# Reshaping a nanobody against the ribonuclease P protein

The surface this nanobody covers on the bacterial ribonuclease P protein component spans the edge of a sheet, a proline-containing loop and the C-terminal tail. Oily side chains lie there alongside charged ones. Every structure and outcome here is computed, and none is measured.

Target: MLSRRYRLKKTDNVGRILKQGKKLESRHLIIRFFKNSQTHHRFGVIVSSKIHAKATDRNRLRRQIYEATRINYERFPSRDYFDIIILGKKSSTRASYSDLETSLISMTPDRQ

Starting nanobody: EVQLVESGGGLVQAGGSLRLSCVASGINIGNNGLAWYRQPPGNERDWVATIGSRRIRYADSVKGRFTVSRDNAKNTLYLQMNSLEPEDTATYYCWDWDYMIWGQGTLVTVSS

This is the structural model for those sequences.
């Protein structure tokens, strides 16, 4: 799990990111983001009740997306840092953890 | 003042070819993760191809027809599009993952 310092807090301007942030989309996930002034990226995960009716299912999906993000943190840029909202798409409701991680990685370049 | 500027779009008959360019300014593209996306009229922005430091990947719909390349001396990303089809009609955007920025887009229209 990402630690609290790497998560967006309720006092952060999440609504602005969702409405005005730049967007990148994959099969199961959307990211919206703004450059921040921190020394690290911060992440929020949103799974709408419109795509998953049960709260337990939404919480499981959110935890899986946070874990995929934690494992793949170093794929994100290291020059500037961003506040990033990751949104589950309707197709994510049937995605395995591996499918979610693949969806996240597909937006990133292959580095070594 | 970091910018990506696409060019080379236009009207072309089915079966034709176009080469798109994406010129970066205010940054060096170097070995950055770079990508082409396209947005068909009335649709979401779809992934086309990604060039990383180690490998190049293409969407299944464009494999064998499209080729991405970069010229670091000219600070430019290219997309060579051959055997164009009407469904390739879209605004094409370049994307730099390391700076998390989009270009302005160039329109490609493929007529039958």
């Amino acid at each position: 799990m990402l630690s609290r310092r790497y998560r967006l807090k309720k006092t952060d301007n999440v609504g602005r990111i969702l409405k005005q942030g730049k967007k990148l989309e994959s099969r199961h996930l959307i990211i919206r983001f703004f450059k921040n002034s921190q020394t690290h990226h911060r992440f929020g995960v949103i799974v709408s009740s419109k795509i998953h009716a049960k709260a337990t299912d939404r919480n499981r999906l959110r935890r899986q997306i946070y874990e995929a993000t934690r494992i793949n943190y170093e794929r994100f840029p290291s020059r500037d840092y961003f506040d990033i909202i990751i949104l589950g798409k309707k197709s994510s409701t049937r995605a395995s953890y591996s499918d979610l991680e693949t969806s996240l990685i597909s937006m990133t370049p292959d580095r070594q | 003042e970091v910018q990506l500027v696409e060019s080379g779009g236009g009207l072309v008959q089915a079966g034709g070819s176009l080469r798109l360019s994406c010129v970066a300014s205010g940054i060096n593209i170097g070995n950055n993760g770079l990508a082409w996306y396209r947005q068909p009229p009335g649709n979401e922005r779809d992934w086309v191809a990604t060039i990383g430091s180690r490998r190049i990947r293409y969407a299944d719909s464009v494999k064998g027809r499209f080729t991405v390349s970069r010229d670091n001396a000219k600070n430019t990303l290219y997309l060579q599009m051959n055997s164009l089809e009407p469904e390739d009609t879209a605004t094409y955007y370049c994307w730099d993952w390391d700076y998390m920025i989009w270009g302005q887009g160039t329109l490609v229209t493929v007529s039958s």

Numbering runs sequentially along each chain, without an antibody scheme. At the outset, the nanobody's CDR3 sets W97 and M100 against a patch that includes target L24, F33, P77 and F82, while CDR2 meets the tail. Each change is made to the nanobody, beginning with this design as the current lead.

## G52Y, S53H and R54K

In CDR2, G52 and S53 graze the target's tail, and R54 hydrogen-bonds to target Q112. The changes make predicted binding much weaker. The mutant has no reliable placement and is dropped. The new rings may crowd the tail, or lysine may not replace arginine's bond.

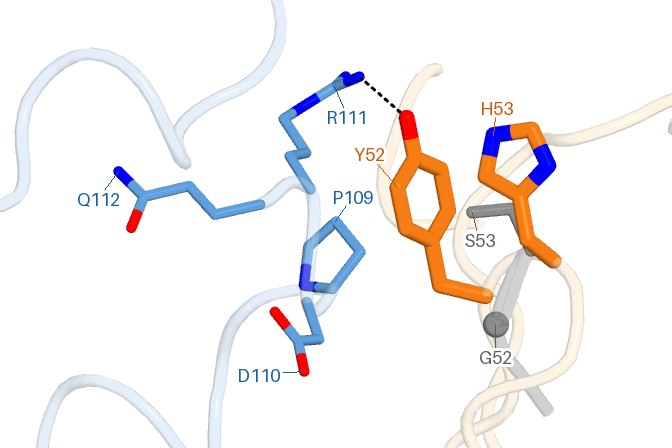
G52Y and S53H near target P109 to Q112, with old side chains gray, new ones orange and target residues blue. Dashes in these pictures mark polar contacts in a single prediction; the text goes by what most predictions agree on, which may be fewer bonds.

## G33I and G52L

G33 in CDR1 only brushes target P109, and G52 skims P109 and D110. By the model's reckoning, this mutant is a stronger binder, and it becomes the current lead.

I33 now rests against target P109 and R111, plausibly filling space that glycine left empty, while L52 hardly engages. Elsewhere, nanobody W97 reaches target F33, and D98 gains hydrogen bonds to target S78. The framework's Y37 loses target L24, and its E44 leaves both a salt bridge with target K23 and the like-charged E25.

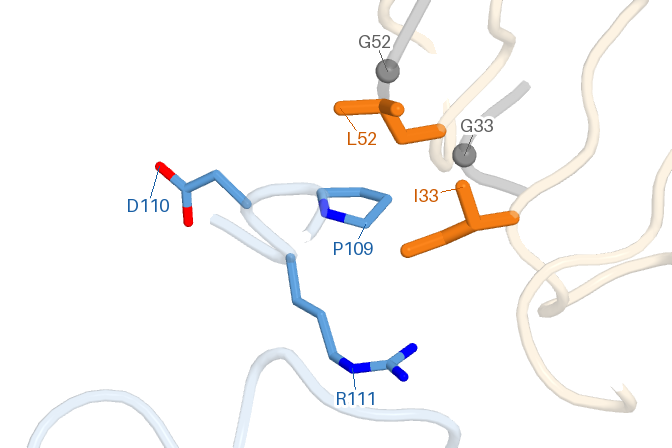
G33I and G52L beside target P109, D110 and R111.

## N32S, L52V and D98N

N32 hydrogen-bonds to target R79, and L52 grazes target D110. D98, in CDR3, hydrogen-bonds along the target's S78 to D80 loop and forms a salt bridge with R111. These changes probably impair binding severely. No dependable complex emerges, so the lead stands. Asparagine keeps aspartate's shape but loses the charge, which may matter beside an arginine.

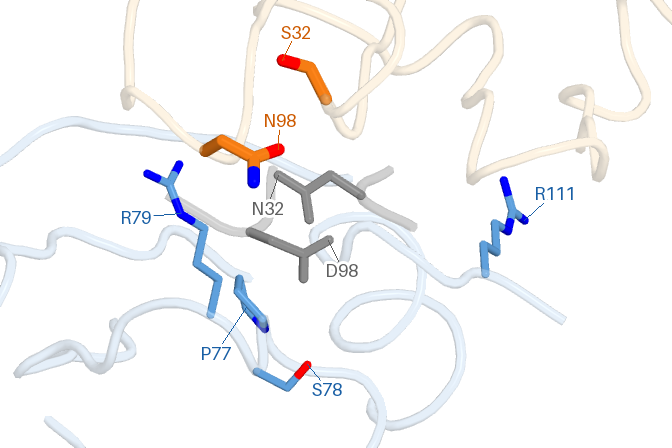
D98N and N32S near target S78, R79 and R111.

## N28K, N32D and D98P

N28 brushes target R79, N32 bonds to it, and D98 holds the surrounding loop. The predicted effect is a far looser hold. The model cannot settle on a pose, and the mutant is discarded. Proline has neither a charge nor a backbone NH, so it likely undoes much of D98's bonding.

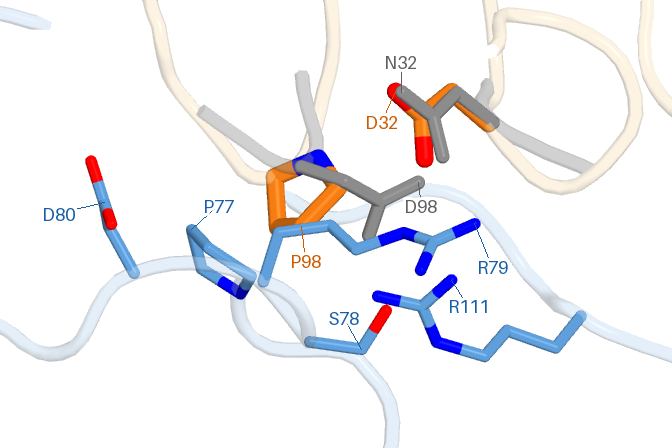
D98P and N32D overlaid on the lead's pose, near target S78, R79 and R111.

## D98L and Y99W

D98 bridges the target's loop and tail, while Y99 lies against target R79 and D80. The pair makes predicted binding much weaker. With no convincing pose, it is set aside. Leucine's side chain cannot hydrogen-bond, and tryptophan may be too large next door.

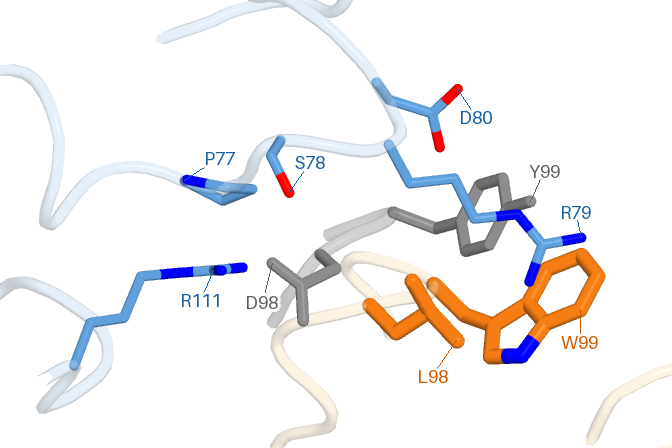
D98L and Y99W beside target S78, R79, D80 and R111.

## N32D, S53T and R55N

N32 hydrogen-bonds to target R79, S53 has no lasting contact, and R55 bonds to the backbone of target D110. The model rates this mutant a far stronger binder, and it takes over as the current lead.

D32 forms a salt bridge with target R79, T53 bonds backbone to backbone with target R111, and N55 reaches the backbone of target Q112. Adding an acid and removing an arginine plausibly suits this arginine-bearing surface, though the credit cannot be divided. N32D also appeared in an earlier mutant, whose decline probably came from its other changes.

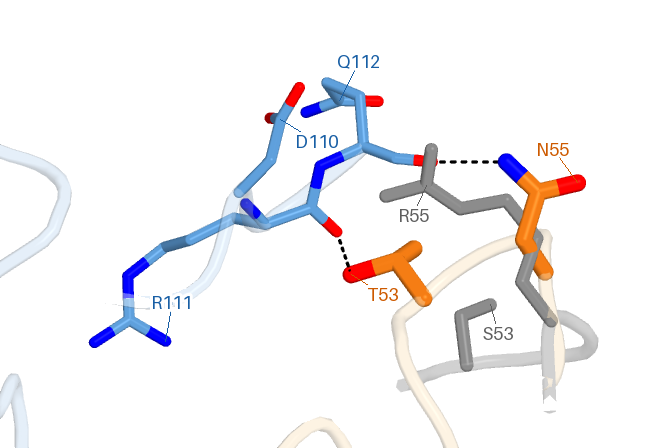
R55N and S53T along target D110, R111 and Q112.

## D32A, I33F and D98P

D32 and D98 pair with target R79 and R111 respectively, and I33 leans on target P109 and R111. The changes probably do great harm to binding. The pose becomes uncertain and the lead stays, perhaps because neither arginine keeps its acidic partner.

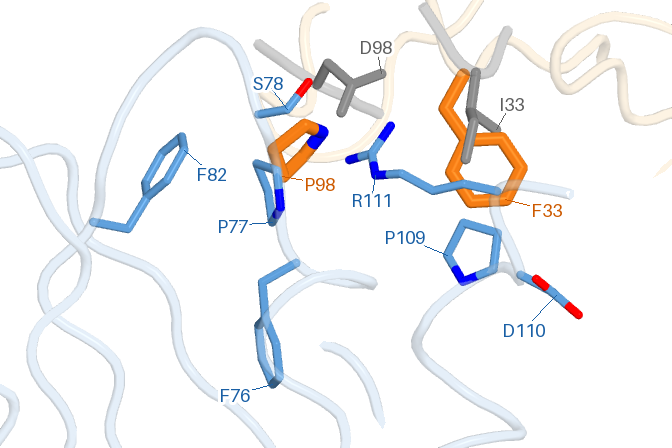
D98P and I33F overlaid on the lead's pose, near target S78, P109 and R111.

## T53Y, D98Y and Y99N

T53 bonds to the backbone of target R111, while D98 and Y99 line the target loop. The computed hold is far looser. This mutant finds no trustworthy placement and is dropped, possibly because the changes disturb loop and tail contacts together.

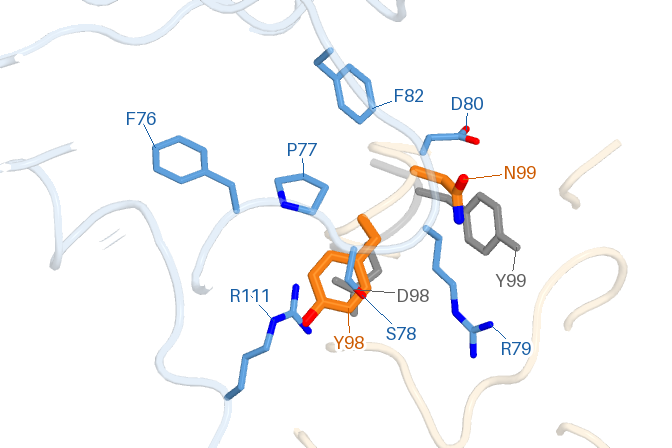
D98Y and Y99N overlaid on the lead's pose, near target R79, D80 and R111.

## D98W and M100Y

D98 ties target S78 to R111. M100 nestles against target F33, P77 and F82, and its backbone bonds to target K22. The changes make predicted binding much weaker. No clear pose survives, and the lead is kept. Rigid rings may fit poorly where a small acid and a flexible methionine sat.

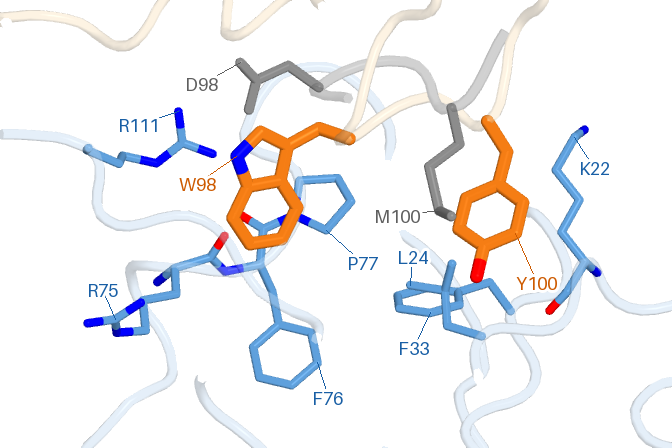
D98W and M100Y overlaid on the lead's pose, near target F33, P77 and R111.

## I29Y and W97M

I29, in CDR1, only skims target R79. W97 spreads across target L24, F33, F76, P77, T108 and P109 and bonds to the backbone of R75. In the model, this mutant binds far more weakly. It has no stable placement and is discarded. Methionine is oily but likely cannot replace the broad ring or its hydrogen-bonding NH.

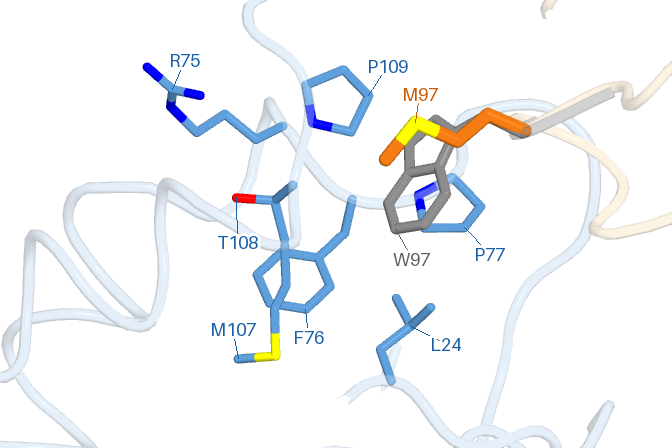
W97M overlaid on the lead's pose, among target L24, R75, F76, P77 and P109.

## W97L and D98F

W97 covers the target's oily patch, and D98 binds the polar loop beside it. This pair probably impairs binding badly. The model offers no credible complex, so the lead holds. Both replacements are hydrophobic, which suggests that oiliness alone cannot stand in for shape and polar bonds.

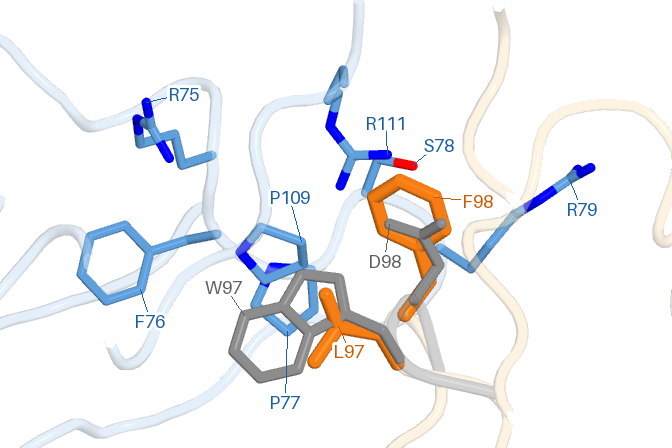
W97L and D98F overlaid on the lead's pose, near target P77, S78 and R111.

## N28I, D98Y and M100L

N28 grazes target R79, D98 grips the loop, and M100 touches target F33, P77 and F82. The predicted grip is much looser. Its pose unresolved, the mutant is set aside. Losing D98's charge is a plausible cause, though branched leucine may also fit worse than methionine.

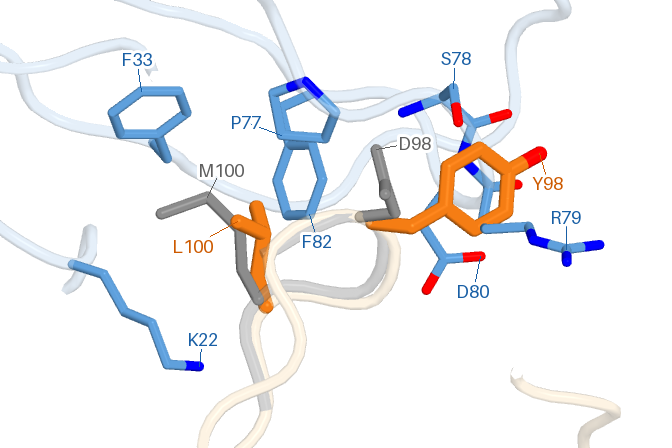
D98Y and M100L overlaid on the lead's pose, near target F33, S78 and F82.

## N31I and L52V

N31, in CDR1, brushes target R79, and L52 lightly meets target P109 to R111. The changes make predicted binding weaker, and the lead stays.

I31 now lies against target R79 and V52 against R111, but nanobody T53 loses a hydrogen bond to R111's backbone. The added contact may not repay that loss.

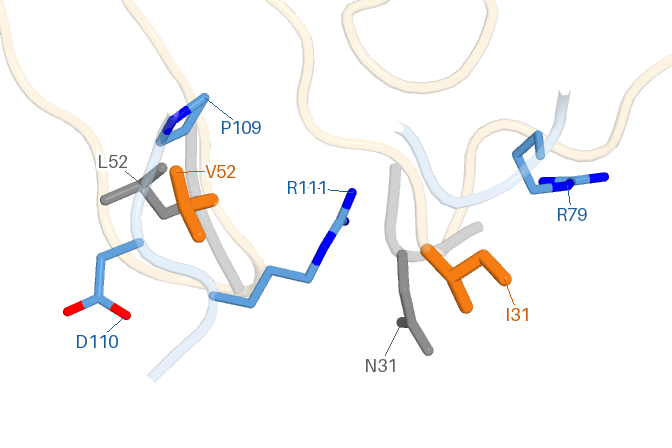
L52V and N31I near target R79, P109, D110 and R111.

## D32S, I33G and M100L

D32 pairs with target R79, I33 meets target P109 and R111, and M100 sits in the oily patch. By the model's estimate, this is a far weaker binder. It has no secure pose and is dropped. Even with D98 intact, giving up the CDR1 contacts while reshaping M100 seems too costly.

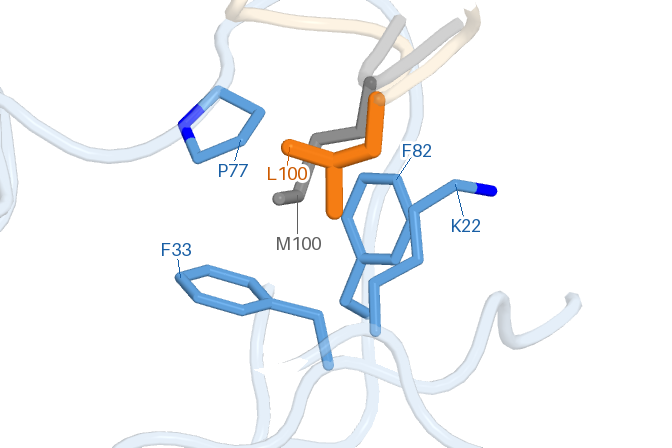
M100L overlaid on the lead's pose, beside target K22, F33, P77 and F82.

## D32S, D98Y and M100L

D32 and D98 supply salt bridges to the target's arginines, and M100 contacts target F33 and F82. The combination probably weakens binding greatly. The placement is again unreliable, and the lead is unchanged. Neutral serine and tyrosine presumably cannot replace the acids.

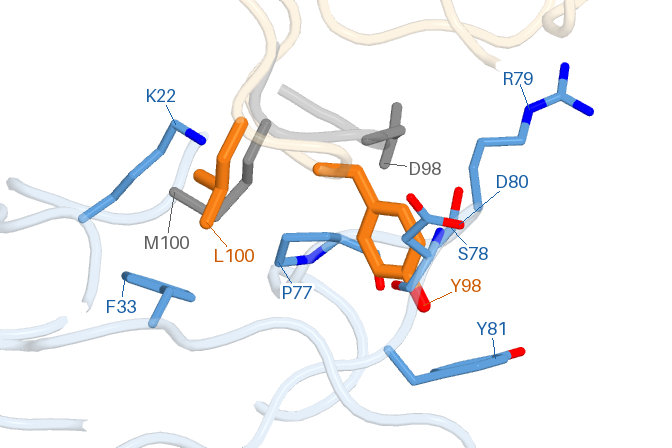
D98Y and M100L overlaid on the lead's pose, near target F33, R79 and D80.

## I29A, G30R and D98M

I29 and G30 sit at the fringe of target R79, while D98 bonds with target S78 and R111. The modelled hold is far looser. Lacking a believable pose, the mutant is discarded. It removes an acid and adds a positive charge near R79, and either could be unfavorable.

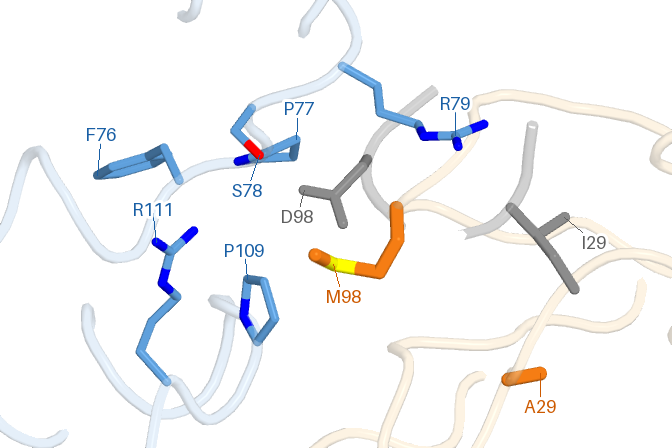
D98M and I29A with target S78, R79 and R111.

## I29T, D32L and D98S

I29 skims target R79, D32 pairs with it, and D98 pairs with target R111. These changes make predicted binding much weaker. No firm pose appears, and the lead stands. Serine is small and polar but, like leucine, cannot form a salt bridge.

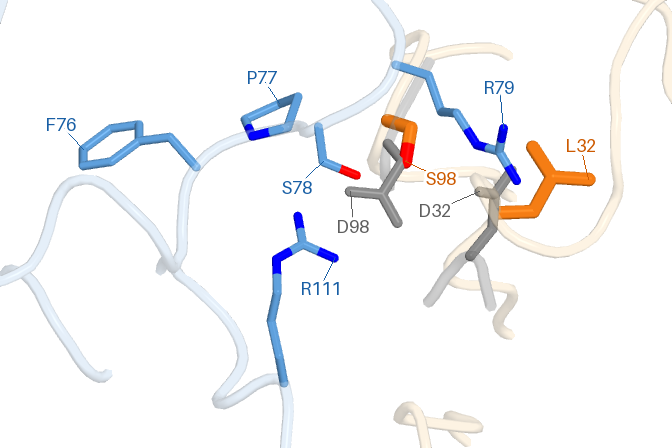
D98S and D32L overlaid on the lead's pose, near target S78, R79 and R111.

## The resulting nanobody

The best design carries N32D, G33I, G52L, S53T and R55N. It is predicted to bind far better than the starting nanobody, and the model is confident in its interface.

Final nanobody: EVQLVESGGGLVQAGGSLRLSCVASGINIGNDILAWYRQPPGNERDWVATILTRNIRYADSVKGRFTVSRDNAKNTLYLQMNSLEPEDTATYYCWDWDYMIWGQGTLVTVSS

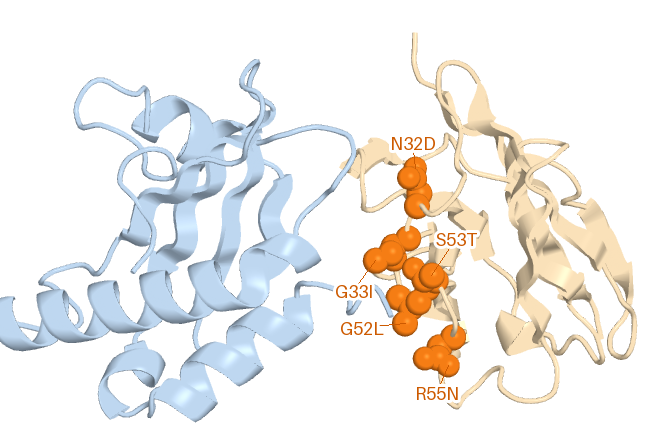
The final complex, with the target pale blue, the nanobody pale orange and side chains that differ from the start as orange spheres.

## What this target wants

The predictions favor an oily core flanked by acids. In the nanobody, a broad tryptophan at 97 and a flexible methionine at 100 cover the patch around target F33 and P77, with W95 against target K22. Aspartates at 32 and 98 meet target R79 and R111, and Y99 lies along the loop. Isoleucine at 33 rests on target P109, while the small polar T53 and N55 bond to the tail's backbone.

The predictions argue against removing either acid, shrinking W97, replacing M100 or adding rings to CDR2. Every mutant that replaces D98 is computed to bind far worse, whether the substitute is polar, oily or aromatic. Since changes always came in groups, these preferences are inferences from the pattern, and no position was tested alone.